The nanobody in this example covers a largely nonpolar surface of a bacterial DUF3223 domain-containing protein. Helices rich in alanine and leucine form much of the patch, with loops and a short strand alongside.

Target sequence: MVKKPITIGPHHFSKKGDAATFLKTMLHKYDVGDKVSAGDAAVLLAALALHPDAAAKMGAGITHFSVRSADFGSKCFWVNRIDGSTEKFSYKACIRG

Starting nanobody: QLQLVESGGGLVQPGGSLRLSCEASGFDEGTYGIGWYRQAPGKQRELVAFIFANGAEIYADSVKGRFTISRDNAKNTVYLQMNSLRPEDTAIYYCAKYIVDVVVIFLFLYYYWGKGTPVTVSS

Predicted complex (target, then binder):
């Protein structure tokens, strides 16, 4: 049953909920303070292309992603940029559109 | 060797157009995207437009509807068509190639940058 398909890099999901679960599962592989593996980072970059603020998130250029604490004590991906700046990155925003 | 050569910059009046070219010699299968950044005097380098390997395009809000990124794979060239230019578009424009490469168990994400092509929009 196909209802809102989405493609993120090489991953094809028949439903956006499956993409959300995939990215949530990815996030929970990491502890606060971890650097996201380059393989997972490639997937996050593909997801970023769908983000409504993608250009702002890329900023000066992303070197890597990390995992940090977010609101309510949860974990969140963060972009880390060439100029040393950082910013929260919501994977849910990438799939809401 | 891997090279990014920008061209097409120059002086143009407000409302004018320019087309920037980025010849990406050494184009490889590890490329996740190619795009354009710019840096105005006294400002940080910012993304202008980017095209991912899967064809997805993203644009800075300040240029949406005026700038178009495109790719000609036969020429290994990425273009930035800049229309309705404004004085605030004045900057050095850099081509950037985003690479994902595999080295043993580590994947590396990095950018290759061109030397930049200056664009001045003034009367």
């Amino acid at each position: 049953m196909v209802k809102k398909p989405i493609t993120i890099g090489p991953h094809h999901f028949s439903k956006k909920g499956d993409a959300a679960t995939f990215l949530k599962t990815m996030l929970h592989k990491y502890d606060v303070g971890d650097k996201v593996s380059a393989g997972d980072a490639a997937v996050l970059l593909a997801a970023l292309a769908l983000h409504p603020d993608a250009a702002a998130k890329m900023g000066a250029g992303i070197t890597h992603f990390s995992v940090r604490s977010a609101d309510f004590g949860s974990k969140c991906f963060w972009v880390n940029r060439i100029d040393g700046s950082t910013e929260k990155f919501s994977y849910k925003a990438c799939i809401r559109g | 060797q891997l090279q990014l050569v920008e061209s097409g910059g120059g002086l143009v009046q407000p409302g004018g157009s320019l087309r920037l070219s980025c010849e990406a010699s050494g184009f490889d299968e590890g490329t996740y995207g190619i795009g354009w950044y710019r840096q105005a005097p006294g400002k940080q380098r910012e993304l202008v437009a980017f095209i991912f390997a899967n064809g997805a395009e993203i644009y800075a809000d300040s240029v949406k509807g005026r700038f178009t990124i495109s790719r000609d794979n036969a020429k290994n060239t990425v273009y930035l068509q800049m229309n309705s230019l404004r004085p605030e578009d004045t900057a050095i424009y850099y081509c950037a190639k985003y690479i994902v490469d595999v080295v043993v168990i580590f994947l590396f994400l990095y950018y290759y940058w061109g030397k930049g092509t200056p664009v001045t929009v003034s009367s």

Every structure and every effect on binding described here is computed, not measured. Each design is compared with the baseline, the best binder so far.

## Design 1: L109→I

The change L109→I, in CDR3, is predicted to boost binding. Leucine rests against L45 on a target helix, whereas isoleucine meets T63 on the target's strand. The two side chains are equal in size, so the benefit probably comes from shape: isoleucine branches nearer the backbone and suits extended conformations. The baseline now carries I109.

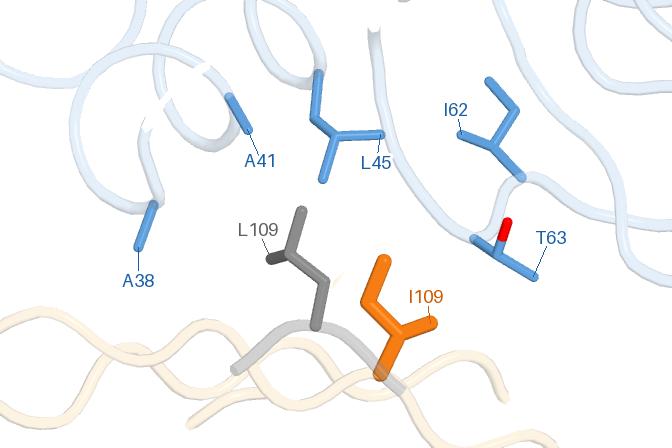
L109→I near target L45, I62 and T63, with the old side chain gray, the new one orange and target residues blue. Each close-up shows one of several predicted models, with close polar atoms joined by dashes; the text follows the consensus of the predictions, so the two can differ.

## Design 2: F52→W

With F52→W in CDR2, predicted affinity falls sharply. Phenylalanine lies against A49 on a target helix, but the tryptophan variant cannot be placed reliably on the target. The larger ring may not fit against that helix. F52 stays.

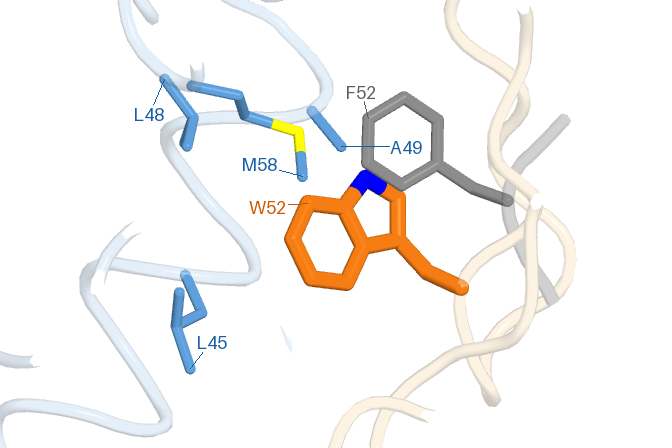
F52→W beside target L45, L48, A49 and M58.

## Design 3: I109→S

I109→S is predicted to destabilize the complex severely. Isoleucine contacts target T63, while serine leaves the binding arrangement uncertain. A small polar side chain probably cannot supply the nonpolar bulk that both leucine and isoleucine offer, and I109 is retained.

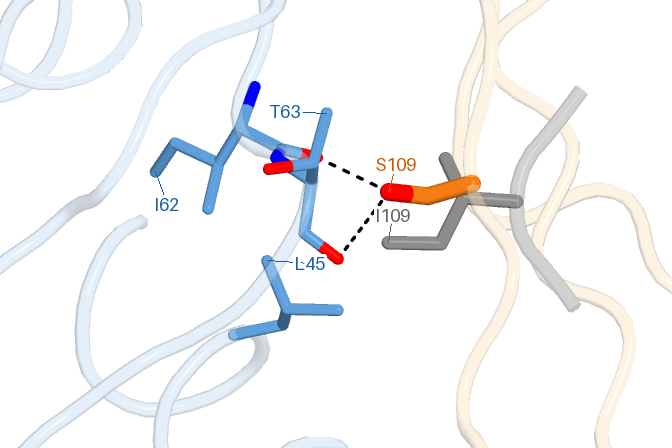
I109→S beside target L45, I62 and T63.

## Design 4: A56→R, V102→P, F108→N, Y110→T

Together, A56→R, V102→P, F108→N and Y110→T are predicted to stabilize the complex. In CDR2, A56 has no lasting partner, but arginine hydrogen-bonds to the backbone of target A49 and H51. Its long side chain can find polar atoms even on a nonpolar patch.

In CDR3, P102 grazes target A38 much as valine does, N108 newly brushes the target's strand, and position 110 stays out of contact. Binder F52 also gains target L48 and A54, and binder V100 gains target A42. Arginine is a plausible contributor, though its effect is not isolated. All four changes enter the baseline.

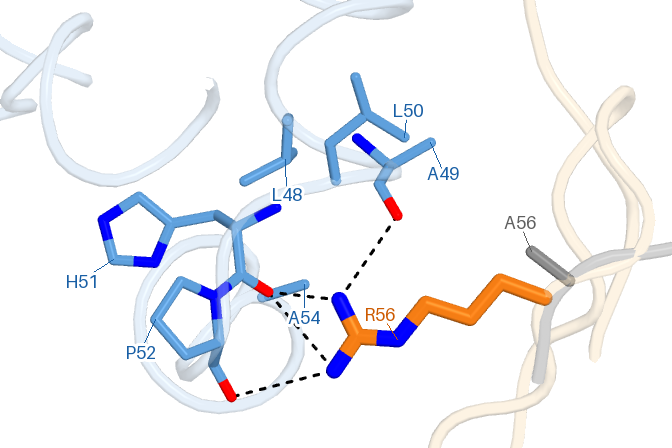
A56→R near target A49, L50, H51 and P52.

## Design 5: I58→V

Predicted affinity is essentially unchanged by I58→V in CDR2. Isoleucine touches target A54 and A55, and the shorter valine keeps only A55, suggesting that the extra carbon matters little. The baseline keeps I58.

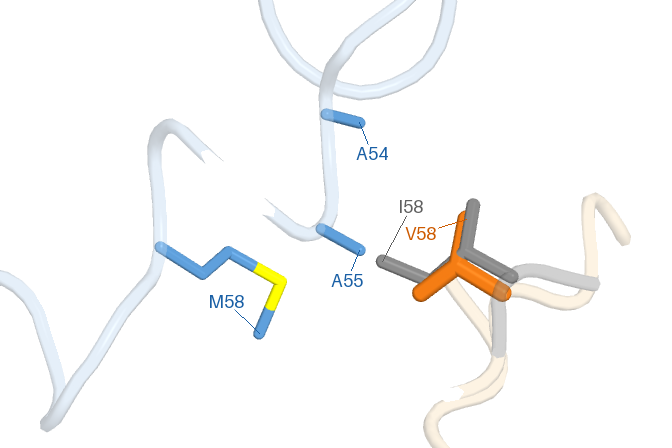
I58→V beside target A54, A55 and M58.

## Design 6: D101→W

D101→W in CDR3 is predicted to diminish binding. Neither residue makes a lasting contact with the target. Elsewhere, binder Y32 gains a hydrogen bond to the backbone of target L45, while binder F52 loses target L48. The cost may be indirect, through loop shape, and the change is dropped.

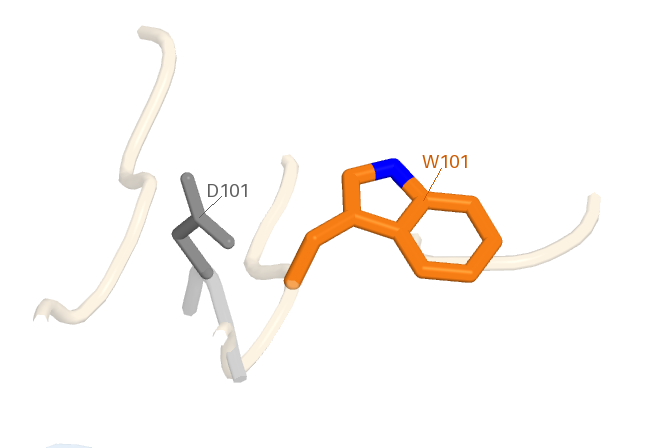
D101→W, with no target residue near enough to show.

## Design 7: T31→N, R56→N, I109→F

Predicted affinity falls with T31→N, R56→N and I109→F. Position 31, in CDR1, is out of contact either way. N56 touches target A49 but lacks arginine's hydrogen bonds.

In the baseline, I109 nestles among target L45, I62, T63 and F65, with a backbone-to-backbone hydrogen bond to T63. Phenylalanine keeps that bond but trades L45 and I62 for target A41. Binder F52 and V100 also lose contacts. Shorter reach at 56 or altered fit at 109 could be responsible, and the baseline stands.

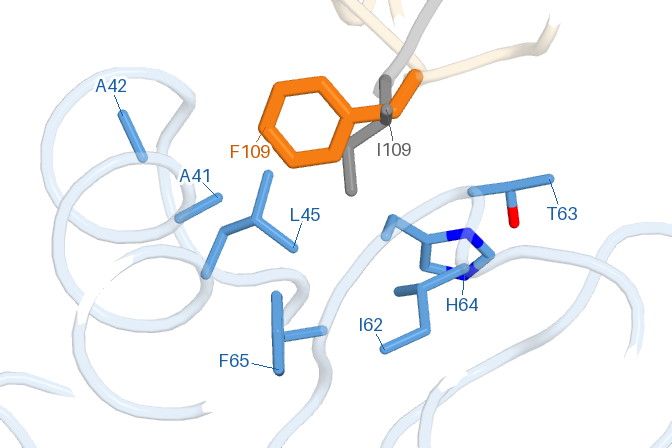
I109→F among target A41, L45, I62, T63 and F65.

## Design 8: F50→L, Y59→L, N108→R, Y111→N

Combining F50→L, Y59→L, N108→R and Y111→N is predicted to diminish binding greatly. The leucines preserve contact with target M58 and A55, respectively, and R108 gives up only a glancing touch. Binder Y111, however, lies against target G61, I62 and I82 and hydrogen-bonds to the I62 backbone, and asparagine does none of this. Losing the tyrosine is the likeliest cause, although the other changes may contribute. None is kept.

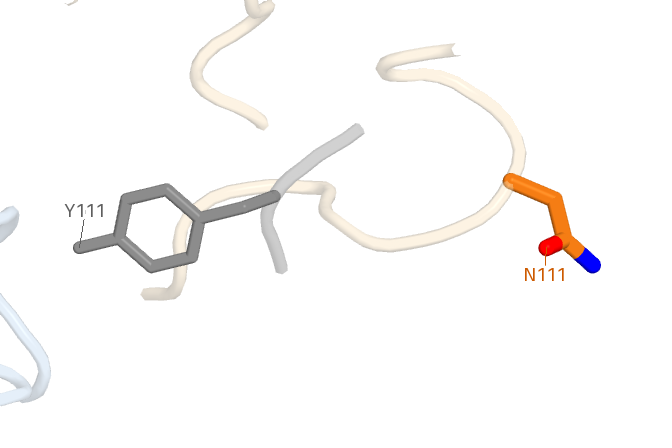
Y111→N, with the old binder overlaid on the new pose and no target residue near enough to show.

## Design 9: T31→I, R56→V, I58→V, V100→A

The set T31→I, R56→V, I58→V and V100→A is predicted to destabilize the complex markedly. I31 makes no lasting contact, and I58→V alone is neutral, so suspicion falls on the other two. The V56 side chain touches target A49 but cannot form hydrogen bonds, and A100 loses valine's hold on target A38, A42 and L45. Binder F52 also slips from target L48 and A54. The set is discarded.

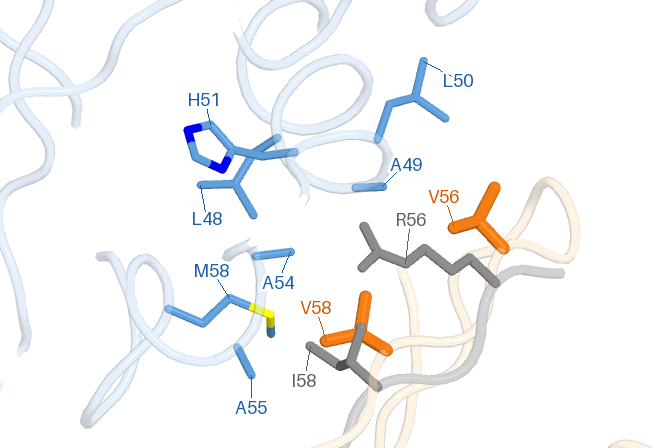
R56→V and I58→V near target A49, H51, A54 and A55.

## Design 10: N108→G

N108→G leaves predicted affinity about level. Asparagine only skims target T63 and H64, and glycine still skims T63, while binder I105 gains target A38. The side chain at 108 appears to add little, and the baseline is unchanged.

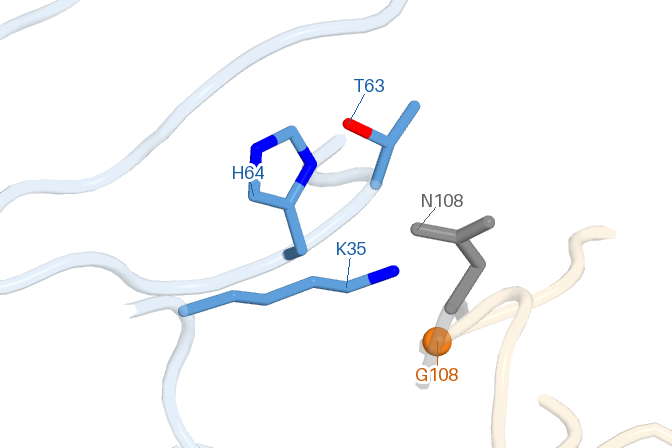
N108→G near target K35, T63 and H64.

## Design 11: F52→M, N54→V, I58→Y, F106→T

Predicted affinity falls steeply with F52→M, N54→V, I58→Y and F106→T. No dependable pose emerges, so only the old contacts offer clues. Binder F52 sits among target L48, A49, A54 and M58, with binder I58 on target A54 and A55, whereas binder N54 and F106 make only faint contact. Removing the ring at 52 or crowding the helix at 58 could explain the loss. All four are set aside.

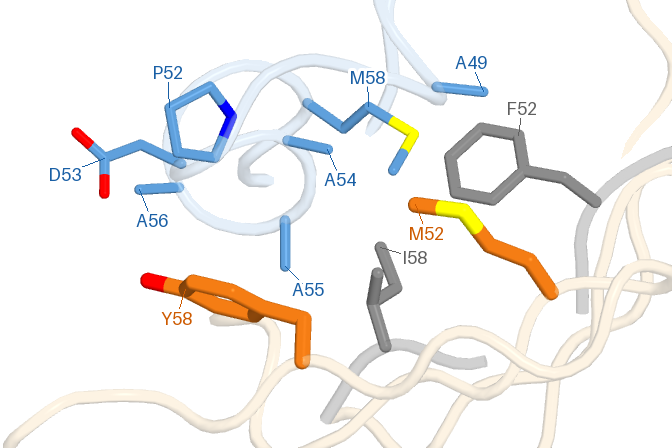
I58→Y and F52→M near target A49, A54, A55 and M58.

## Design 12: F106→Y

F106→Y makes no appreciable difference to predicted binding. Phenylalanine grazes target A38, while tyrosine forms a hydrogen bond through its own backbone to target K35. The new bond brings no evident net gain, and F106 remains.

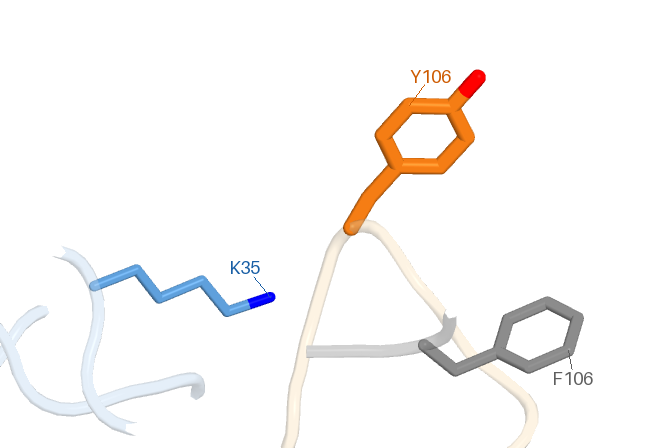
F106→Y near target K35, with the old binder overlaid on the new pose.

## Design 13: I58→F, Y98→V, D101→M, I109→V

I58→F, Y98→V, D101→M and I109→V are jointly predicted to destabilize the complex severely, and the binder's placement becomes uncertain. The valines shrink Y98, which touches target M58, and I109, which bridges the target's helix and strand. Phenylalanine adds bulk beside target A54 and A55, while D101 has no contact to lose. Disrupted packing is plausible, but no single change can be blamed. The baseline holds.

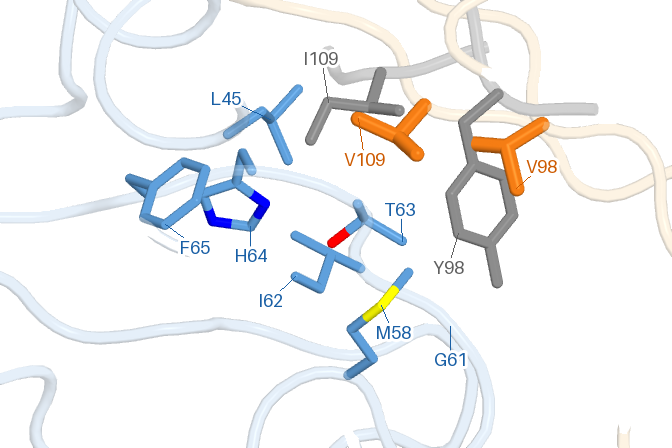
I109→V and Y98→V near target L45, M58, I62 and F65.

## Design 14: I58→V, D101→S, L107→G

Predicted affinity rises with I58→V, D101→S and L107→G. Binder L107 leans on target K35 and S37, whereas glycine makes a backbone-to-backbone hydrogen bond with target V36, and binder F106 settles against K35. Removing the side chain may let the two backbones approach.

S101 brushes target A38, V58 keeps target A55, and binder Y98 loses target M58. Since I58→V alone is neutral, the gain probably arises in CDR3. All three changes join the baseline.

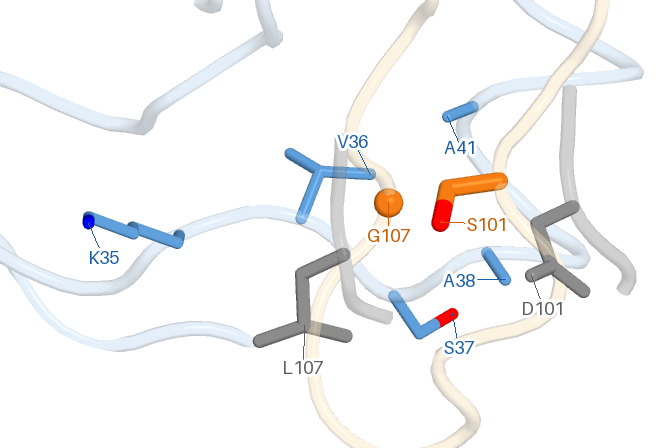
L107→G and D101→S near target K35, V36, S37 and A38.

## Design 15: N54→G, Y98→V, F106→S

The changes N54→G, Y98→V and F106→S are predicted to diminish binding. In this baseline Y98 rests on target L45, which valine hardly reaches. S106 loses the ring's contact with target K35, and G54 loses a light touch on target A49 and L50. Binder Y32 and R56 gain contacts, but F52 loses some, and Y37 no longer hydrogen-bonds to the backbone of target G59. Lost aromatic packing may be the cause. None is adopted.

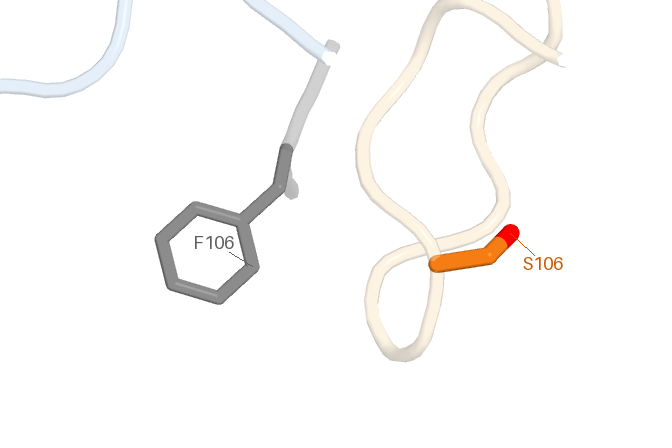
F106→S, with the old binder overlaid on the new pose and no target residue near enough to show.

## Design 16: E57→T

With E57→T in CDR2, predicted affinity falls. Neither residue steadily touches the target, so the contacts offer no explanation. E57 stays.

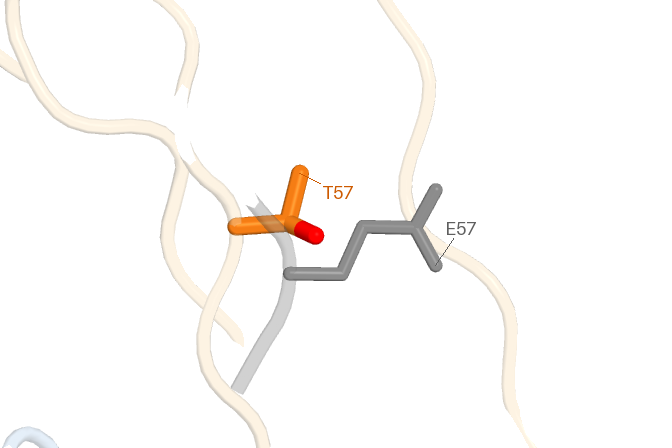
E57→T, with no target residue near enough to show.

## Design 17: F52→L, F106→V, G107→M

F52→L, F106→V and G107→M are predicted to diminish binding strongly. L52 keeps target A49 but loses L48, A54 and M58. V106 leaves target K35, and M107 lacks glycine's backbone bond to target V36. Despite some new packing elsewhere, binder Y37 and R56 lose their hydrogen bonds to target G59 and H51, respectively. Both CDR2 and CDR3 seem to fit less well, and the changes are rejected.

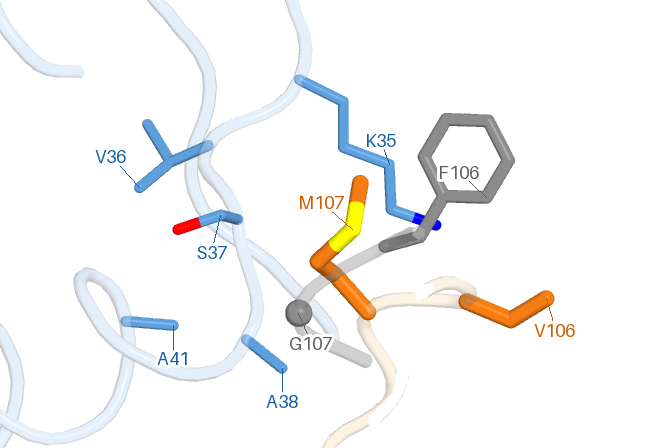
G107→M and F106→V near target K35, V36, S37 and A38.

## What the predictions favor

Design 14 is the best overall, with predicted binding far above that of the starting nanobody. It carries A56→R, I58→V, D101→S, V102→P, L107→G, F108→N, L109→I and Y110→T.

Final sequence: QLQLVESGGGLVQPGGSLRLSCEASGFDEGTYGIGWYRQAPGKQRELVAFIFANGREVYADSVKGRFTISRDNAKNTVYLQMNSLRPEDTAIYYCAKYIVSPVVIFGNITYYWGKGTPVTVSS

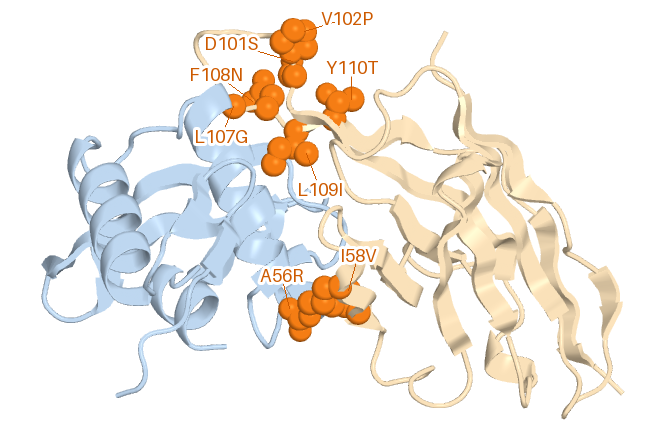
The final complex, with the target pale blue, the binder pale orange and changed side chains as orange spheres.

The predictions favor closely fitted nonpolar side chains supported by hydrogen bonds to the target's backbone. In CDR2, that means phenylalanine at 52 against the helices, arginine at 56 to reach the backbone, and valine or isoleucine at 58. Binder Y37, L47 and F50 cover the region around target M58 and A60.

In CDR3, they favor isoleucine at 109 between helix and strand, tyrosines at 98 and 111, valine at 100, an aromatic ring at 106 and glycine at 107. The preferences for F52 and I109 rest on single changes, while most others are inferred from combinations. The changes to avoid are enlarging or removing the ring at 52, placing a small polar residue at 109, and shortening the side chains at 56, 98, 100 or 111.